# Shaping a Minibinder for a Bacterial ASCH Domain Protein

The target was a bacterial ASCH domain-containing protein, possibly a single domain of a longer chain. Its binding site spanned helices, strands and loops, mixing aromatic and aliphatic patches with many acidic side chains.

Target sequence: MKALSIQPFYATMIAMGCKWIELRSWKTDYRGWILICASTARNKFERTSLMNGHAIAIAELADIRKYNDETDRADAFLYDDETFEGYSWIFNRVIPIVPFPVKGKLHLFEVERELDDLEAIDIDYDTKQYDVDVATWWKENGFIENLDIFGEE

The starting binder, a 71-residue helical protein: GLTVREAIASDPGTFDREEVRTNPEAAARHLRRGRRFLESQLAEARGEDPEAVRDLLRDAEILGLPELADL

All structures here were computed, and every rise, fall or lack of change in affinity was likewise an estimate, not a measurement. Each mutant was made from and compared with the incumbent, the best design so far, and its changes were carried forward only where stated. Changed residues belong to the binder, and the partners they touch belong to the target.

## The central helices and the loop before them

The first mutant had aspartate in place of Arg17, histidine in place of Arg29 and tryptophan in place of Gln41. The arginines had formed salt bridges with target Asp75 and Asp131, respectively, and the glutamine had rested on Phe45. Predicted affinity fell steeply. No reliable bound arrangement emerged; lost charge pairing was a plausible cause, but no single change could be blamed.

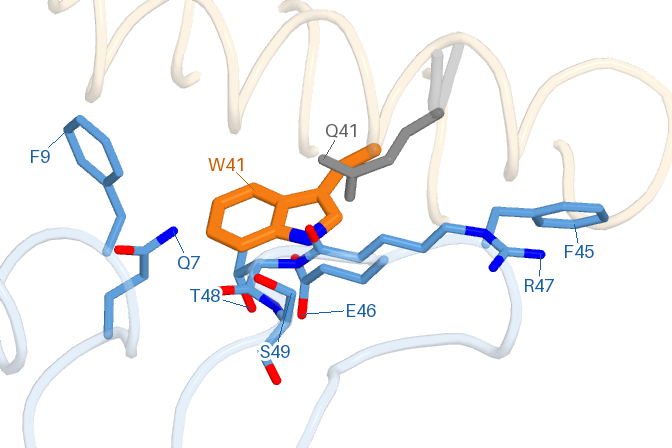
Tryptophan (orange) in place of Gln41 (gray), overlaid on the earlier pose, with target residues including Phe9, Phe45 and Thr48 in blue. Here and below, any dashes link polar atoms that lie close in one sampled model; the text goes by what most predictions agree on, which may be fewer bonds.

Next came tyrosine in place of Phe15, a loop residue lying among target Met16, Trp20, Pro96, Ile123 and their neighbors. Predicted affinity fell. Tyrosine kept the backbone hydrogen bond to Val94 but lost most of the original packing, suggesting that its hydroxyl suited this greasy patch poorly.

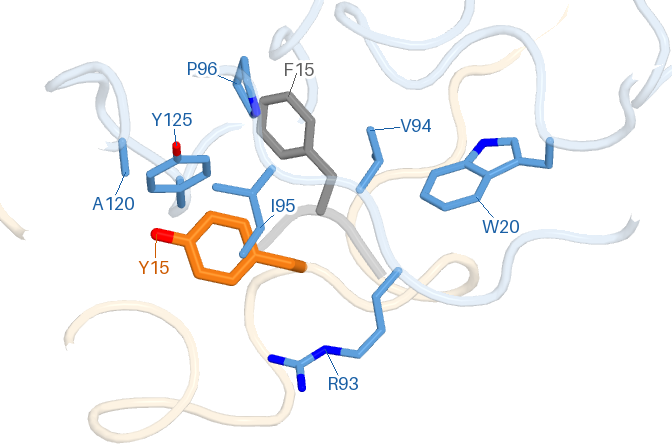
Tyrosine in place of Phe15, near target Trp20, Val94, Ile95 and Tyr125.

## The fourth helix

Histidine was tried in place of Asp59, which had paired with target Arg42 while sitting near the like-charged Glu46. Predicted affinity rose sharply, and this mutant became the incumbent. The binder shifted, and histidine settled among target Phe9, Tyr10, Phe45, Phe77 and Tyr79, hydrogen bonding to both tyrosines. Its polar ring probably satisfied their hydroxyls while also packing against the aromatic cluster.

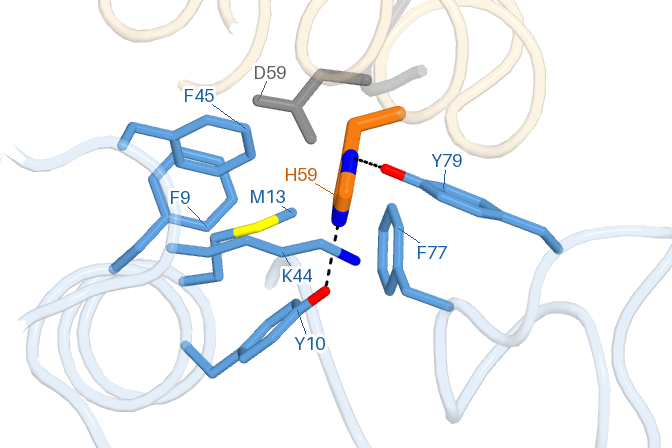
Histidine in place of Asp59, with the old binder overlaid on the new pose, near target Phe9, Tyr10, Phe77 and Tyr79.

With glutamate in place of His59, the ring that touched this cluster, predicted affinity dropped far. The mutant could not be placed reliably, consistent with the cost of burying a carboxylate among aromatic rings.

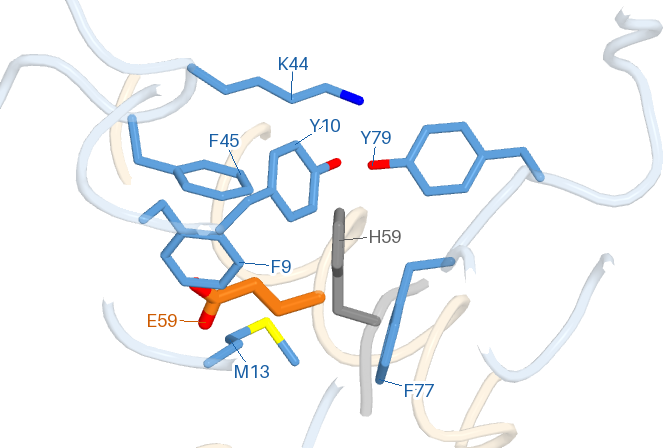
Glutamate in place of His59, overlaid on the earlier pose, near target Tyr10, Phe45 and Tyr79.

## The end of the third helix

Leucine in place of Glu44 altered a residue that leaned on target Thr48. A fall in predicted affinity followed. Leucine only grazed Phe45, Ser49 and Leu147, and binder Asp49 lost its salt bridge to target Arg47. This spot apparently offered little burial for a hydrophobic group.

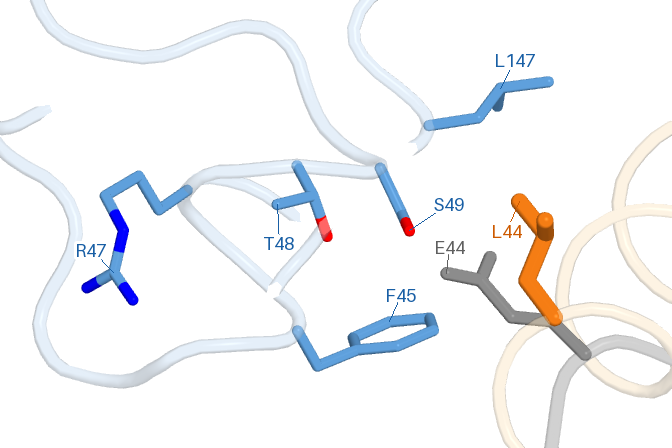
Leucine in place of Glu44, near target Phe45, Arg47 and Thr48.

Another mutant carried threonine in place of Gln41, which now hydrogen bonded to target Thr48. Predicted affinity fell. Threonine touched Phe45 instead, and was probably too short to preserve the bond.

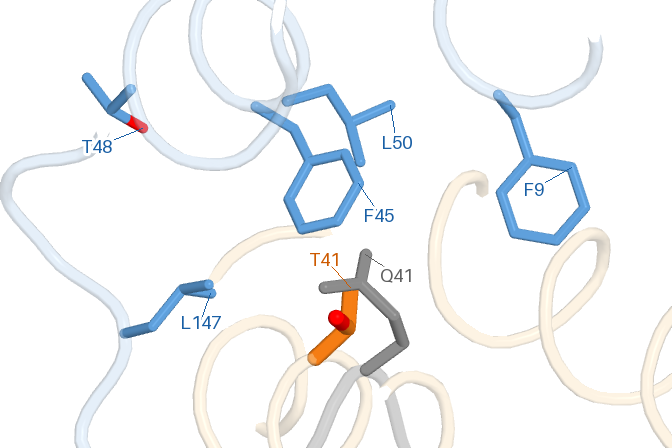
Threonine in place of Gln41, near target Phe45 and Thr48.

## The loop after the first helix and the tip of the fourth

Arginine in place of Leu2, valine in place of Thr14 and leucine in place of Ile62 came together. Leu2 had made a backbone hydrogen bond to target Ala120, Thr14 had touched Ile95, and Ile62 had lain against Ala74, Phe77 and Tyr79. The fall in predicted affinity was large. The backbone bond survived, valine added Arg93, and leucine lost Ala74, modest differences that did not readily explain so large an effect.

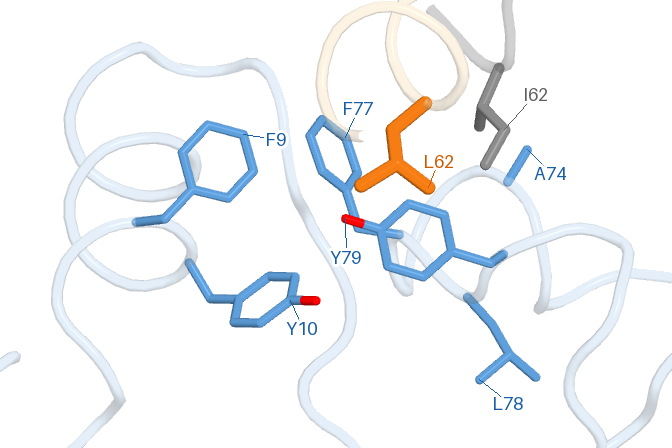
Leucine in place of Ile62, near target Ala74, Phe77 and Tyr79.

Valine in place of Thr14 was then combined with glutamate in place of Pro12 and phenylalanine in place of Leu63. Thr14 had touched target Ile95 and Leu63 had touched Phe77, while Pro12 had no lasting partner. Predicted affinity rose, and all three changes passed into the new incumbent. Glu12 remained free, Val14 again added Arg93, and Phe63 reached Met13 and Cys18 as well as Phe77. The larger ring may have filled hydrophobic space, although its contribution was not isolated.

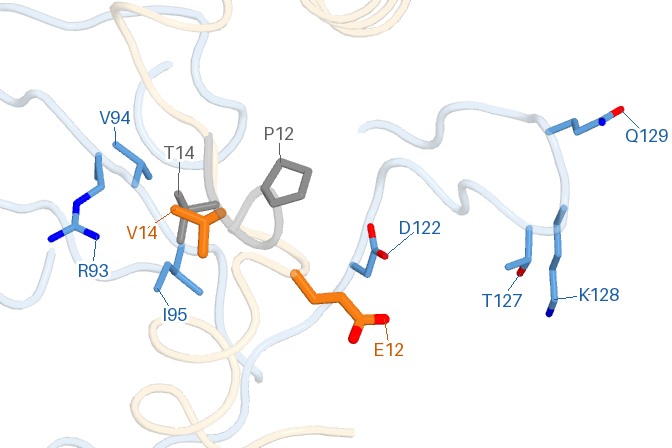
Valine in place of Thr14 and glutamate in place of Pro12, with target Arg93, Ile95 and Lys128.

Arginine was tried in place of Ile62, still seated against target Ala74, Phe77 and Tyr79. Predicted affinity declined. Arginine gained a salt bridge to Asp80 and a hydrogen bond to the Leu78 backbone, but left Tyr79 and approached the positive Arg73. Binder Arg58 also lost its own bridge to Asp80, so repulsion and competition probably outweighed the gains.

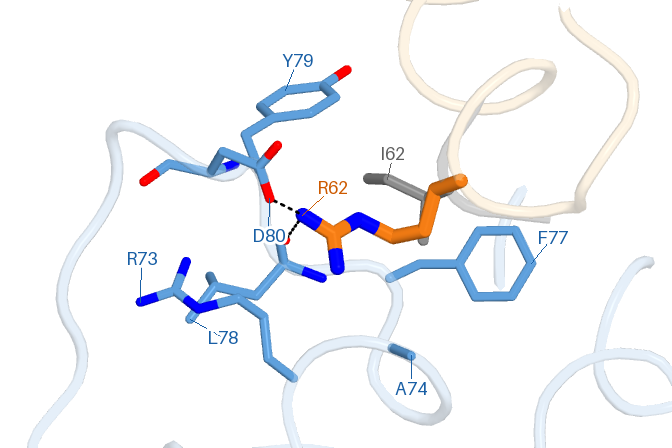
Arginine in place of Ile62, near target Arg73, Tyr79 and Asp80.

## The first helix and the basic face of the third

Asparagine in place of Arg36 changed the salt-bridge partner of target Asp133. Predicted affinity held about level. Asparagine merely brushed Asp131 and Asp133, implying that the bridge had contributed little.

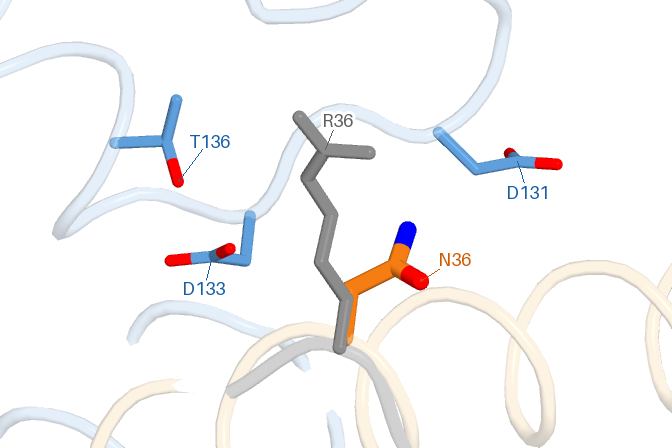
Asparagine in place of Arg36, near target Asp131, Asp133 and Thr136.

The next mutant had alanine in place of Val4, isoleucine in place of Arg32 and methionine in place of Arg58. Val4 had nestled among target Ile58, Ile95, Leu115, Leu118 and Ala120; Arg32 had paired with Asp131, and Arg58 with Asp80 and Asp81. Predicted affinity scarcely moved. Alanine packed less widely but made backbone hydrogen bonds to Leu115 and Leu118, while isoleucine stayed against Asp131 and methionine against Tyr79. The lost salt bridges may have been dispensable, or the changes may have offset one another.

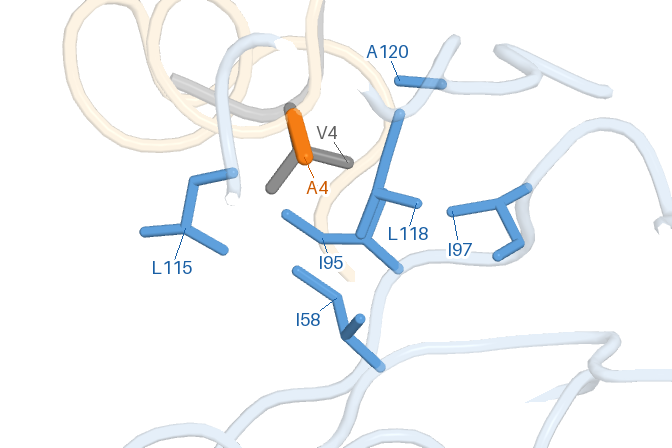
Alanine in place of Val4, near target Ile58, Ile95, Leu115 and Leu118.

Methionine in place of Arg5 was joined by phenylalanine in place of Arg36 and serine in place of Ala52. The arginines had paired with target Asp116 and Asp133, respectively, and the alanine had touched Phe45. Predicted affinity fell heavily. Methionine kept its packing without the salt bridge, phenylalanine lay against Asp131 and Val132, and serine had no stable partner. Since asparagine had been tolerated at binder position 36, losing that charge alone was an unlikely explanation.

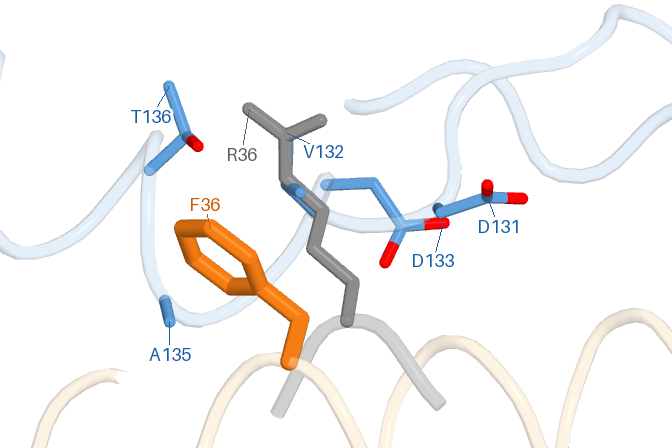
Phenylalanine in place of Arg36, near target Asp131, Val132 and Asp133.

A further mutant combined lysine in place of Arg5, glutamine in place of Arg29 and lysine in place of Gly34. Arg5 had bridged to target Asp116 and Arg29 to Asp131, while Gly34 had skimmed Cys18. There was a steep fall in predicted affinity. Lys5 kept the bridge but lost its packing, Gln29 only grazed Tyr130, and Lys34 pressed on Cys18. Lost charge pairing or crowding at the former glycine could each have contributed.

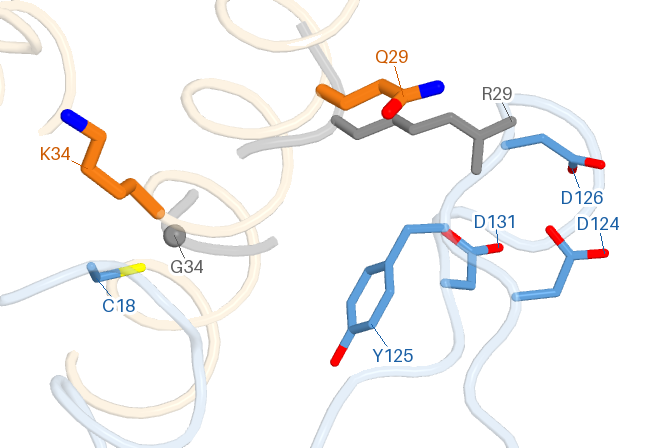
Glutamine in place of Arg29 and lysine in place of Gly34, with target Cys18, Asp124 and Asp131.

## The middle of the third helix and the loop beyond

With serine in place of Leu38, which had rested on target Phe9, predicted affinity fell sharply. Serine found no lasting contact and the binder shifted, suggesting that leucine's nonpolar bulk had helped seat the helix.

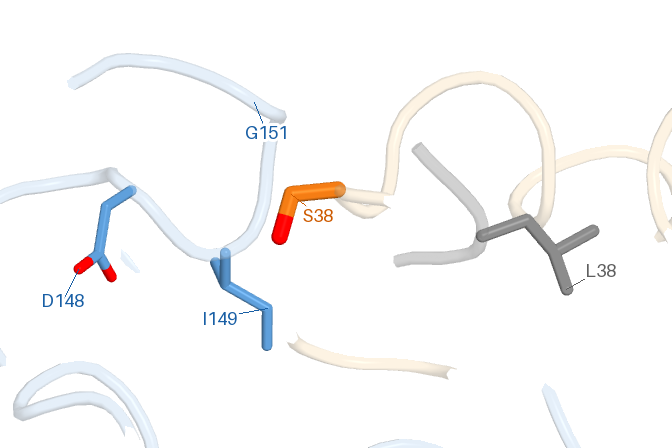
Serine in place of Leu38, with the old binder overlaid on the new pose, and target Asp148, Ile149 and Gly151.

Aspartate was put in place of Phe37, whose ring had been surrounded by target residues including Phe9, Met13, Met16, Leu50 and Asp133. Predicted affinity plunged. The binder moved, leaving aspartate in faint contact with Ser49. A small, charged group was presumably a poor match for this largely hydrophobic pocket.

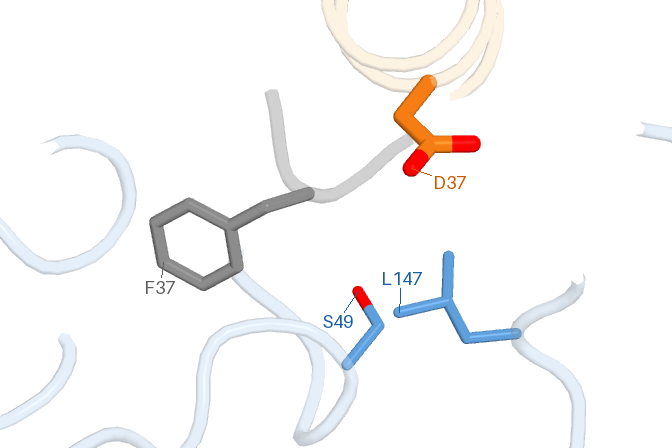
Aspartate in place of Phe37, with the old binder overlaid on the new pose, and target Ser49 and Leu147.

Alanine in place of Glu48 shortened a loop residue that had just reached target Arg47. Predicted affinity was essentially unchanged. Alanine made no persistent contact, consistent with a peripheral position.

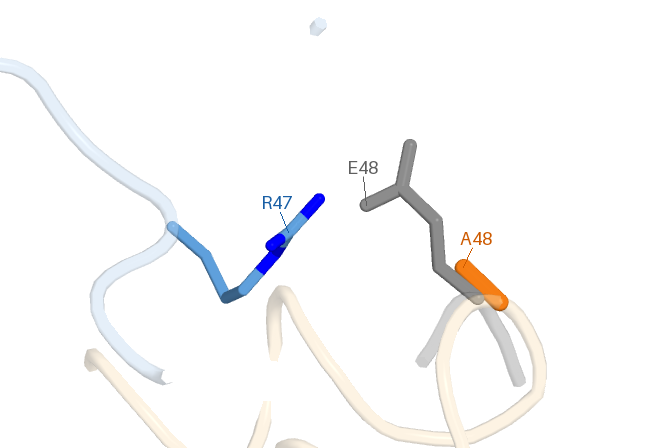
Alanine in place of Glu48, with target Arg47.

## The whole interface

The best design carried glutamate in place of Pro12, valine in place of Thr14, histidine in place of Asp59 and phenylalanine in place of Leu63. Its interface was confidently modelled, and its predicted affinity stood far above that of the start.

Final sequence: GLTVREAIASDEGVFDREEVRTNPEAAARHLRRGRRFLESQLAEARGEDPEAVRDLLRHAEIFGLPELADL

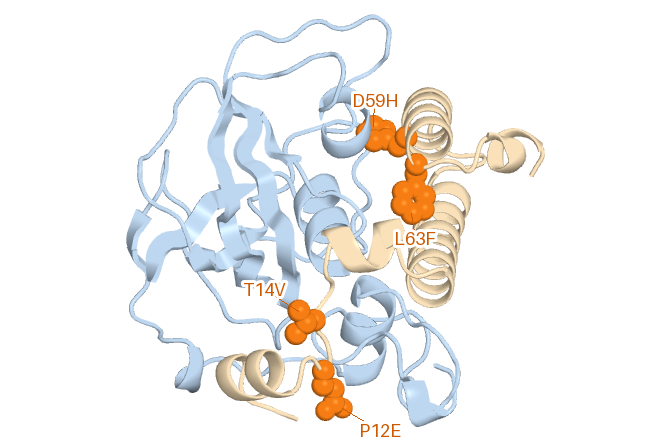
The final complex, with the target pale blue, the binder pale orange and side chains that differ from the start as orange spheres.

The predictions favored a binder anchored by rings and nonpolar packing. The clearest preference was histidine at binder position 59, hydrogen bonded to target Tyr10 and Tyr79. They also favored binder Phe37 and Leu38 against target Phe9, phenylalanine over tyrosine at position 15, isoleucine at 62, and the long polar side chains of binder Gln41 and Glu44. Binder Glu12, Val14 and Phe63 were supported only as a group.

The predictions disfavored acids at binder positions 37 and 59, serine at 38 and arginine at 62. Salt bridges appeared uneven in value: binder Arg36 could give way to asparagine, whereas Arg5 and Arg29 seemed safer to keep, though they were only ever changed alongside other residues.